The target is an acyl-CoA thioesterase from Deinococci.

Target sequence: MSDTAPLEQDPGAQPRGPVTSIDLQLRFGDTDALGHVNNAVYASYAELGRVDFVERLRLPAGSFILARLAMDFRRQVKLGERCRITTEVARLGTTSVTMRQVMYAEDEVACEFEAVAVWFDYAANRPVPIPPEARARLLGHD

Starting minibinder sequence: GEHIESLEVILRPDFVLVKIRVGGKDLEFLFDMKVDLNNPRLEIDFPFDVEKNEITVTVRVINKGKKSEKSKTSKL

Predicted complex (target, then binder):
Amino acid sequence: MSDTAPLEQDPGAQPRGPVTSIDLQLRFGDTDALGHVNNAVYASYAELGRVDFVERLRLPAGSFILARLAMDFRRQVKLGERCRITTEVARLGTTSVTMRQVMYAEDEVACEFEAVAVWFDYAANRPVPIPPEARARLLGHD
Amino acid sequence: GEHIESLEVILRPDFVLVKIRVGGKDLEFLFDMKVDLNNPRLEIDFPFDVEKNEITVTVRVINKGKKSEKSKTSKL
């Protein structure tokens, strides 16, 4: 019970791996009748960010299954705004990775995402531990 | 590249529609629920039951601390 608390914030409180970013091309078909980006496409934008993240880390395509997605809608986005989405690891478990993603419109936060994905063995049809090489890449260690 | 090959979420004042492509199948889950579209938080969980070969989709909508939640299950 007699824990000595760490003194302050410490940068080791969570993983600090790579951060990726992609530009998003908003299309007329992505907007509603009021000219705002339809809520239906935000999950697709987040997926594009995660696909890019996995590819840049040279992880096998299709290794992860999405198990959870949380979206905090912060403001509406209009056709014509410059948008990008960032992706980074927030937490790494035995079989799972939690990715934090942020969509920006004109450099303002428009939506925040938390995605939990699990490493999946299709032959066994179940989640399995993230392989050591993949774990190292998710942590930025190559 | 995920087991869920695509995810689309349609959010309207009176429902949430979750469309999933998984294992080559297209599934839709319609949840009748009131949604305040002013800065909502939406949480979606997709647990698999390997023994039953089922997916359960749970949607939670949160606005300023008020929460609503519904779940539906489908065979894969």

No experiment stands behind the structures or binding outcomes described here; all are computed predictions.

Q: Does changing the binder's arginine 12 to histidine undermine what the starting design already does well?

A: Yes, it undermines predicted binding, so the starting design remains the running best. Arg12, in the binder's first strand, only grazes target Asn38, and histidine makes no lasting contact. The longer side chain may help at the rim, but so faint a contact explains little.

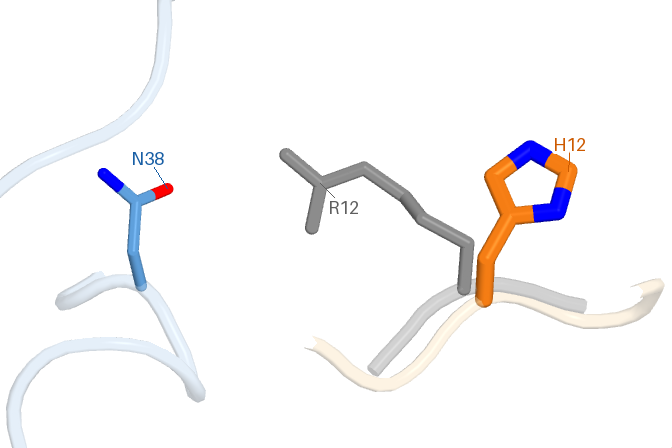
Arginine 12 to histidine near target Asn38, with the old side chain gray, the new one orange and the target blue. These views use one predicted model apiece and draw its polar contacts as dashes; only those that persist from model to model count as bonds in the text.

Q: Would a mutant with valine 9 to lysine and aspartate 45 to valine be a stronger or a weaker candidate?

A: Far weaker, by prediction, and it is dropped. Binder Val9 rests against target Met71 and forms a backbone hydrogen bond with target Ala40, while Asp45, in the binder's fourth strand, makes a salt bridge to target Arg68. The mutant cannot be placed reliably on the target. A charge in a greasy site, a lost ion pair or both could be responsible.

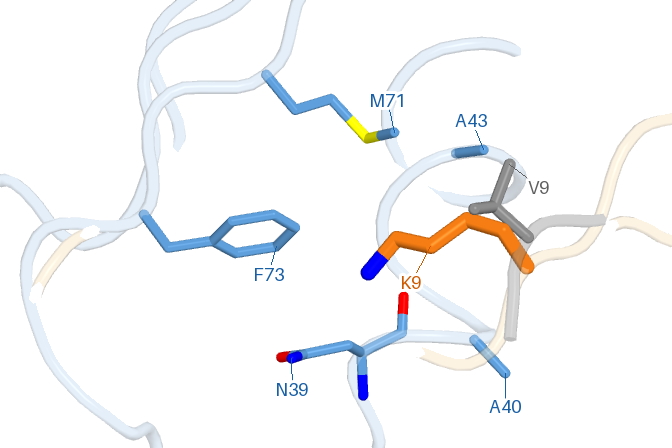
Valine 9 to lysine, with target Asn39, Ala40, Ala43, Met71 and Phe73.

Q: Is asparagine 53 to leucine deleterious to binding?

A: No, it is predicted to be neutral, and the running best stands. Neither side chain at this binder loop position keeps contact with the target, so the added hydrophobic surface presumably has nothing to cover.

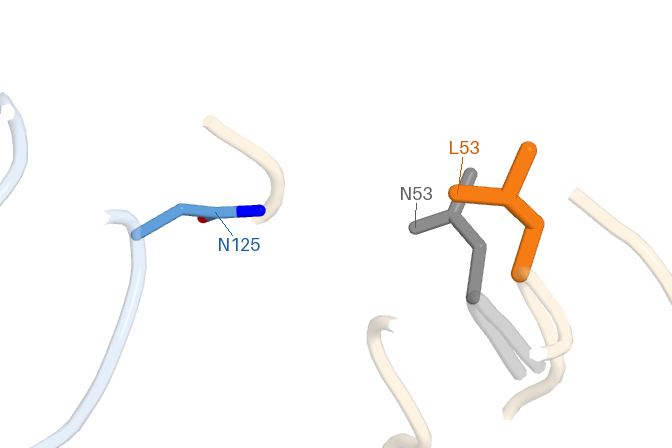
Asparagine 53 to leucine, with target Asn125.

Q: Does histidine 3 to valine make this binder stickier to the target?

A: No, it is modelled as less sticky and is not kept. Binder His3 lies in a loop against target Ile65 and Tyr122, and valine meets the same pair. The contacts alone do not explain the loss, though a flat, polar ring may suit the tyrosine better than a small branched group.

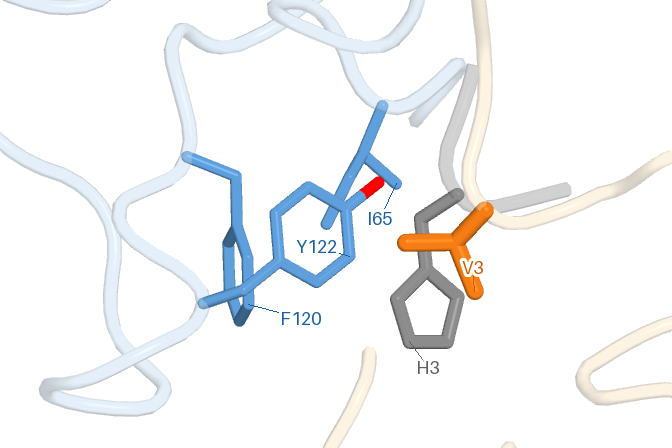
Histidine 3 to valine, with target Ile65, Phe120 and Tyr122.

Q: Do glutamate 2 to glutamine and asparagine 63 to glutamine undermine what the running best does well?

A: No, the mutant keeps pace in the predictions, though it is not adopted. Binder Glu2 brushes target Ile65, and glutamine adds equally faint contacts with target Tyr122 and Asn125. Position 63, in the binder's fifth strand, stays out of the interface. Binder Asn39 also settles against target Phe73, with no evident net benefit.

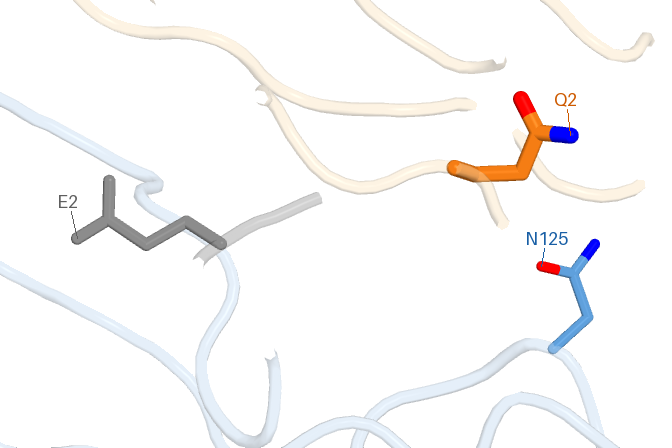
Glutamate 2 to glutamine near target Asn125, with the old binder laid onto the new pose.

Q: Would the leucine 37 to phenylalanine mutant be a stronger or a weaker candidate?

A: Far weaker, the prediction suggests, so leucine stays. This binder loop residue only skims target Asn39, yet with phenylalanine no dependable binding arrangement emerges. That small contact cannot account for the result; perhaps the ring disturbs the binder's own packing.

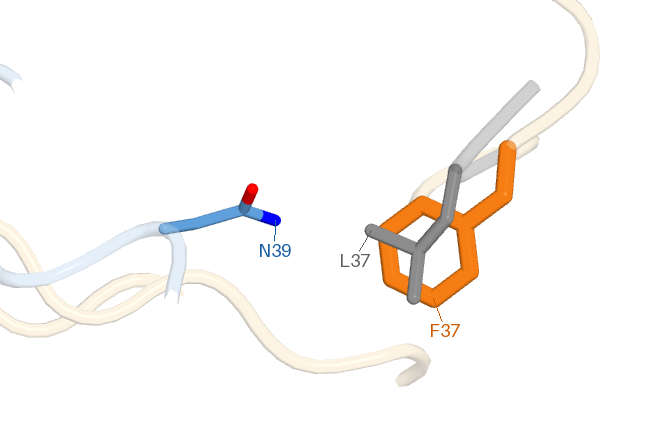
Leucine 37 to phenylalanine near target Asn39, with the mutant laid onto the earlier design's pose.

Q: Is combining leucine 11 to alanine with phenylalanine 46 to tryptophan deleterious to binding?

A: Yes, it is computed to be severely deleterious, and both are discarded. Binder Leu11 leans on target Asn39 and Phe73. Binder Phe46, in a loop, covers target Leu66, Ala67 and Arg68 and shares a backbone hydrogen bond with that alanine. The mutant's position on the target is uncertain. Alanine may leave a hollow and tryptophan may crowd its site, but their effects cannot be separated.

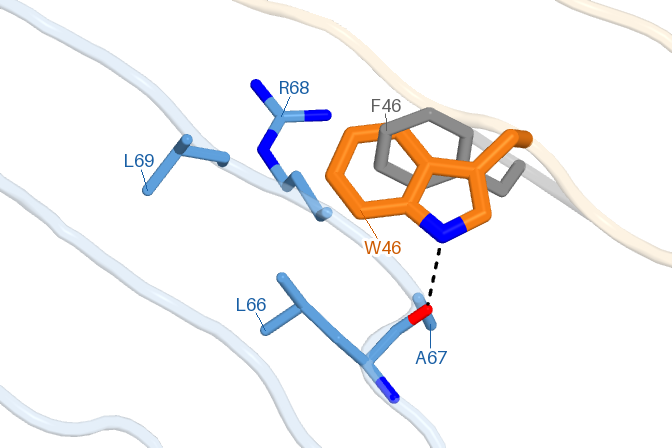
Phenylalanine 46 to tryptophan, with target Leu66, Ala67, Arg68 and Leu69.

Q: Does glutamate 8 to methionine make the binder stickier?

A: Yes, it is predicted to be stickier and becomes the running best. Both side chains at this first-strand position make only glancing contact with target Ala40, so no new interaction explains the gain. An uncharged, flexible chain plausibly sits more comfortably beside alanine's methyl group than a carboxylate that needs water.

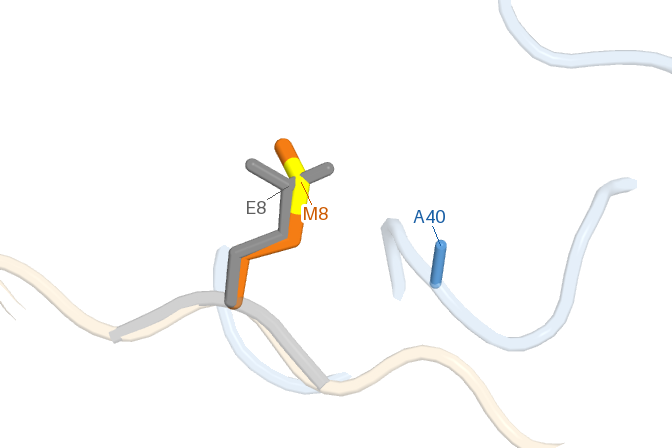
Glutamate 8 to methionine, with target Ala40.

Q: Does glutamate 43 to valine undermine the strengths of the running best?

A: No, predicted binding keeps pace, and glutamate is retained. Glu43, in the binder's fourth strand, lies along target Arg68 and forms a salt bridge with it. Valine gives up the bridge but still meets Arg68 and also reaches target Ala70. Nonpolar contact may compensate for the lost charge pair.

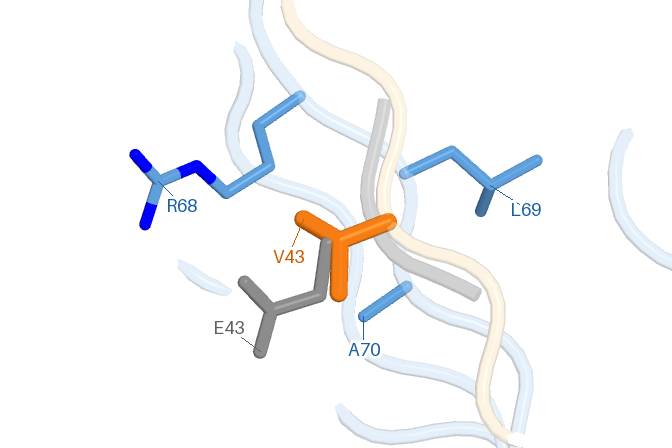
Glutamate 43 to valine, with target Arg68, Leu69 and Ala70.

Q: Would glutamate 43 to arginine give a stronger or a weaker candidate?

A: A far weaker one, as modelled, and it is set aside. The salt bridge and close contact with target Arg68 vanish, and the new arginine just grazes target Leu69 and Ala70. Binder Arg41 and Arg60 are no longer near Arg68 either. Since valine is tolerated here, the likely trouble is a long, positive side chain facing another arginine, more than the missing bridge.

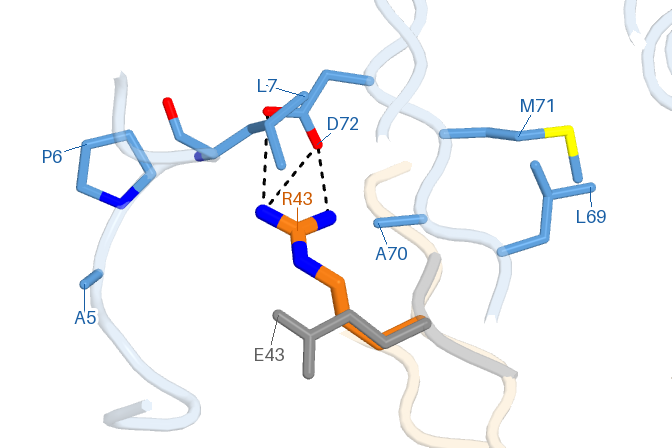
Glutamate 43 to arginine, with target residues including Leu69, Ala70, Met71 and Asp72.

Q: Is arginine 60 to glutamine deleterious to binding?

A: Yes, it is deleterious in the predictions, so arginine stays. Arg60, in the binder's fifth strand, sits near the like charge of target Arg68, whereas glutamine has no persistent contact. Meanwhile binder Asn39 trades its packing against target Arg74 for hydrogen bonds to the backbone of target Phe73 and Arg74. Removing an apparent repulsion might be expected to help, and the contacts leave the loss unexplained.

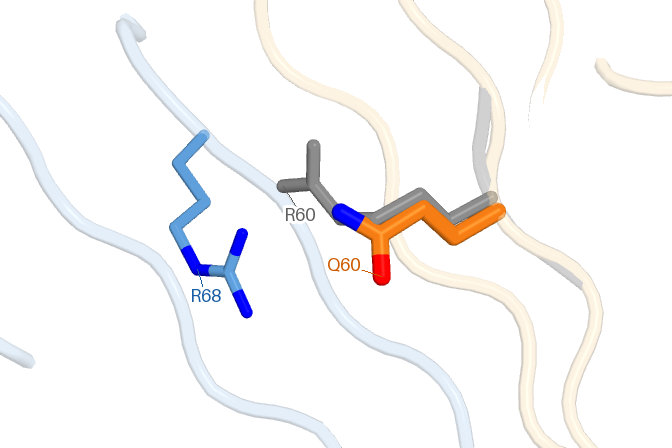
Arginine 60 to glutamine, with target Arg68.

Q: Does leucine 42 to isoleucine make the binder stickier?

A: Yes, it is computed to be stickier, and Ile42 joins Met8 in the running best. This fourth-strand position keeps its backbone hydrogen bond with target Met71 while losing leucine's packing against that residue, so added contact is not the reason. Beta-branched side chains favor strands, and isoleucine may steady the binder edge that pairs with the target.

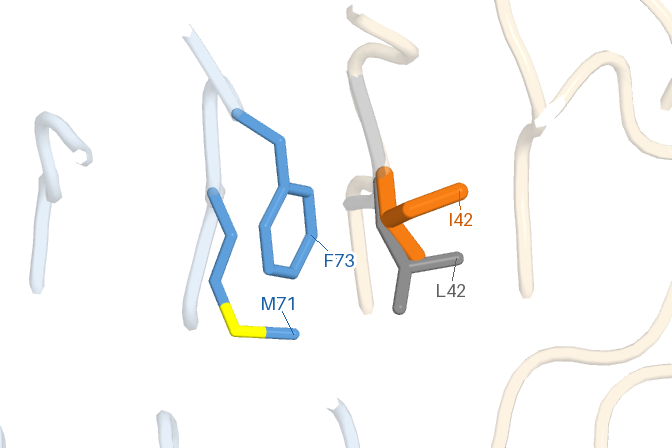
Leucine 42 to isoleucine, with target Met71 and Phe73.

Q: Do lysine 19 to leucine and valine 50 to phenylalanine undermine the running best?

A: Yes, they badly undermine predicted binding, and neither is kept. Position 19, in the binder's second strand, has no stable target contact either way. Binder Val50, in a loop, touches target Asn125; phenylalanine adds target Phe120, but binder His3 loses a hydrogen bond it makes to target Tyr122 in the running best. The ring may shift this corner, or losing the lysine may affect the fold.

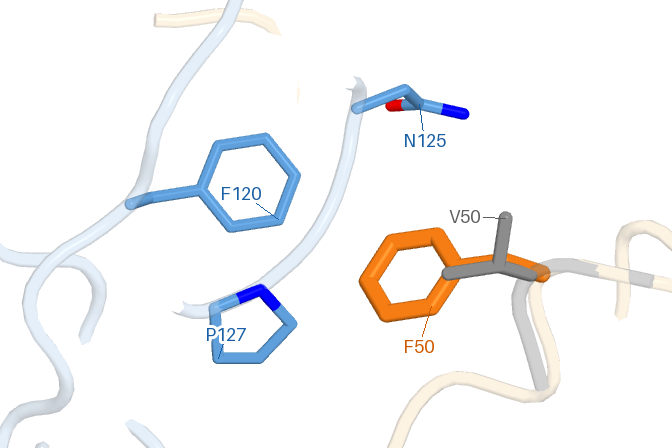
Valine 50 to phenylalanine, with target Phe120, Asn125 and Pro127.

Q: Would leucine 7 to isoleucine with methionine 8 to glutamate make a stronger or a weaker candidate?

A: Much weaker, it seems from the prediction, and the running best is unchanged. Binder Leu7, in the first strand, contacts target Ala43 and Leu69, while isoleucine holds only Leu69. Binder Met8 by now nestles against target Ala40, which glutamate scarcely reaches. Undoing the earlier favorable substitution probably contributes, but isoleucine's share is unknown.

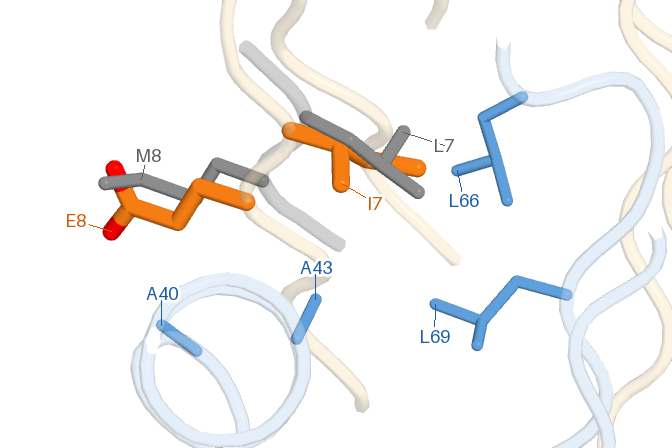
Leucine 7 to isoleucine and methionine 8 to glutamate, with target Ala40, Ala43, Leu66 and Leu69.

Q: Is glutamate 43 to aspartate together with aspartate 45 to alanine deleterious to binding?

A: Yes, it is predicted to be highly deleterious and is not adopted. Binder Asp43 keeps the salt bridge to target Arg68 but rests on target Ala70 instead of along the arginine. Binder Ala45 loses its bridge and only brushes target Ala67 and Arg68. Binder Asn39 gains hydrogen bonds to the target backbone, while binder His3 loses its bond to target Tyr122. A looser hold on Arg68 is a plausible cause, though neither substitution is tested alone.

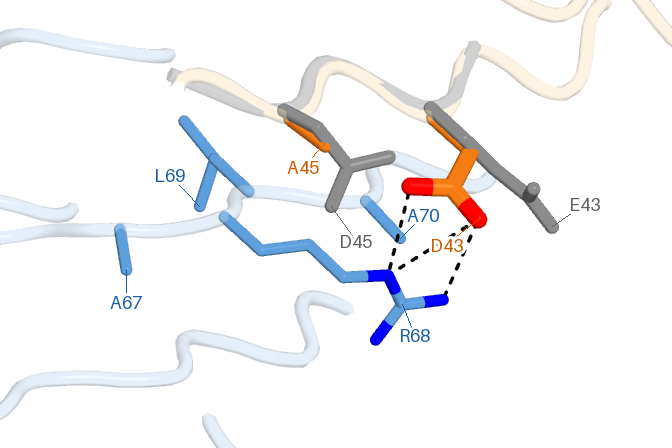
Glutamate 43 to aspartate and aspartate 45 to alanine, with target Ala67, Arg68, Leu69 and Ala70.

Q: Do histidine 3 to phenylalanine and leucine 7 to isoleucine make the binder stickier?

A: No, the modelled mutant is far less sticky and is dropped. Phenylalanine still meets target Ile65 and Tyr122 but cannot supply histidine's hydrogen bond. Isoleucine this time keeps target Ala43, loses target Leu69 and gains a backbone hydrogen bond to target Ser44, while binder Leu11 loses one to target Asn39. In both mutants carrying it, Ile7 holds only part of leucine's site, suggesting a poorer fit without isolating the blame.

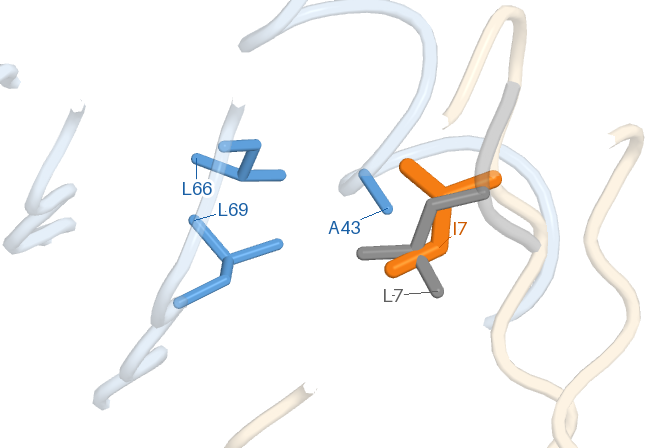
Leucine 7 to isoleucine, with target Ala43, Leu66 and Leu69.

Q: Do glutamate 2 to proline and asparagine 39 to arginine undermine what the running best does well?

A: No, they are predicted to build on it, and both are carried forward. Where binder Glu2 only skims target Ile65, proline fits against target Ile65, Phe120 and Tyr122, and binder His3 gives up its contacts there. In another binder loop, Arg39 lies against target Phe73 as well as Arg74, asparagine's existing partner. Proline's nonpolar ring and arginine's long chain may each cover more surface, but the credit belongs to the pair.

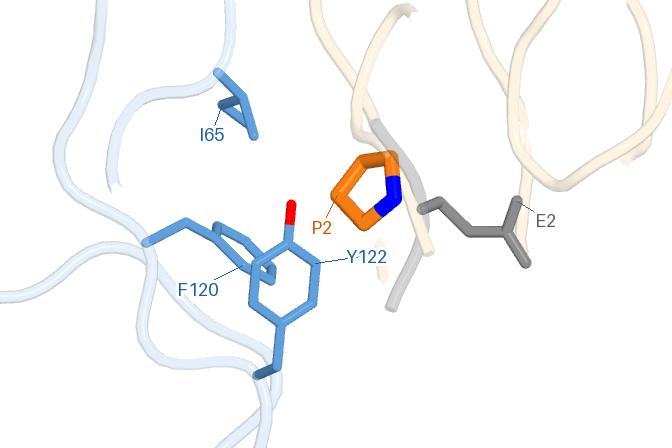
Glutamate 2 to proline, with target Ile65, Phe120 and Tyr122.

The overall best design carries Pro2, Met8, Arg39 and Ile42, and is predicted to bind far better than the start, with a confidently modelled interface.

Its sequence: GPHIESLMVILRPDFVLVKIRVGGKDLEFLFDMKVDLNRPRIEIDFPFDVEKNEITVTVRVINKGKKSEKSKTSKL

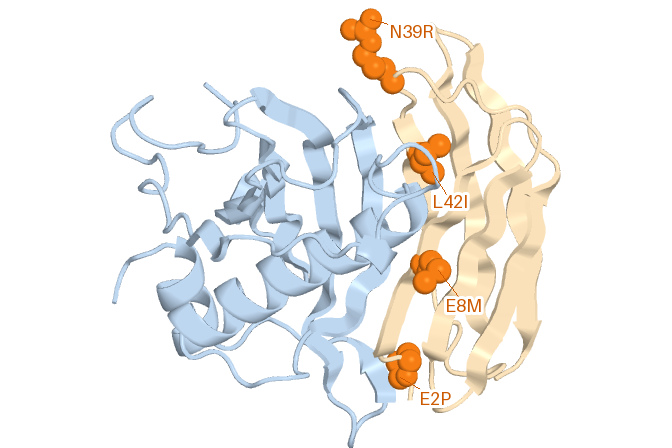
The final complex, with the target pale blue, the binder pale orange and the side chains that differ from the start as orange spheres.

The predictions favor a binder that pairs with the target's exposed strand: binder Pro40, Ile42, Ile44 and Phe46 make backbone hydrogen bonds with target Phe73, Met71, Leu69 and Ala67, respectively. Isoleucine is preferred to leucine at position 42. Complementary charges line this pairing, with binder Arg41 meeting target Asp72, and binder Glu43 and Asp45 meeting target Arg68. Position 43 tolerates valine, whereas both mutants lacking Asp45 fare much worse, each with a second substitution.

Around that strand, the predictions favor well-fitted nonpolar side chains: binder Leu7 and Met8 on the target's helix, binder Val9 and Leu11 on target Met71 and Phe73, and binder Phe46 beside target Leu66. They also favor binder Pro2 on the target's Ile65, Phe120 and Tyr122 patch, in combination with binder Arg39.

In the binder, they argue against arginine at 43, phenylalanine at 37, histidine at 12, glutamine at 60 and, while His3 covers that patch, valine at 3. Paired substitutions add more tentative warnings against a charge at 9, isoleucine at 7, a smaller side chain at 11 and extra bulk at 46 or 50.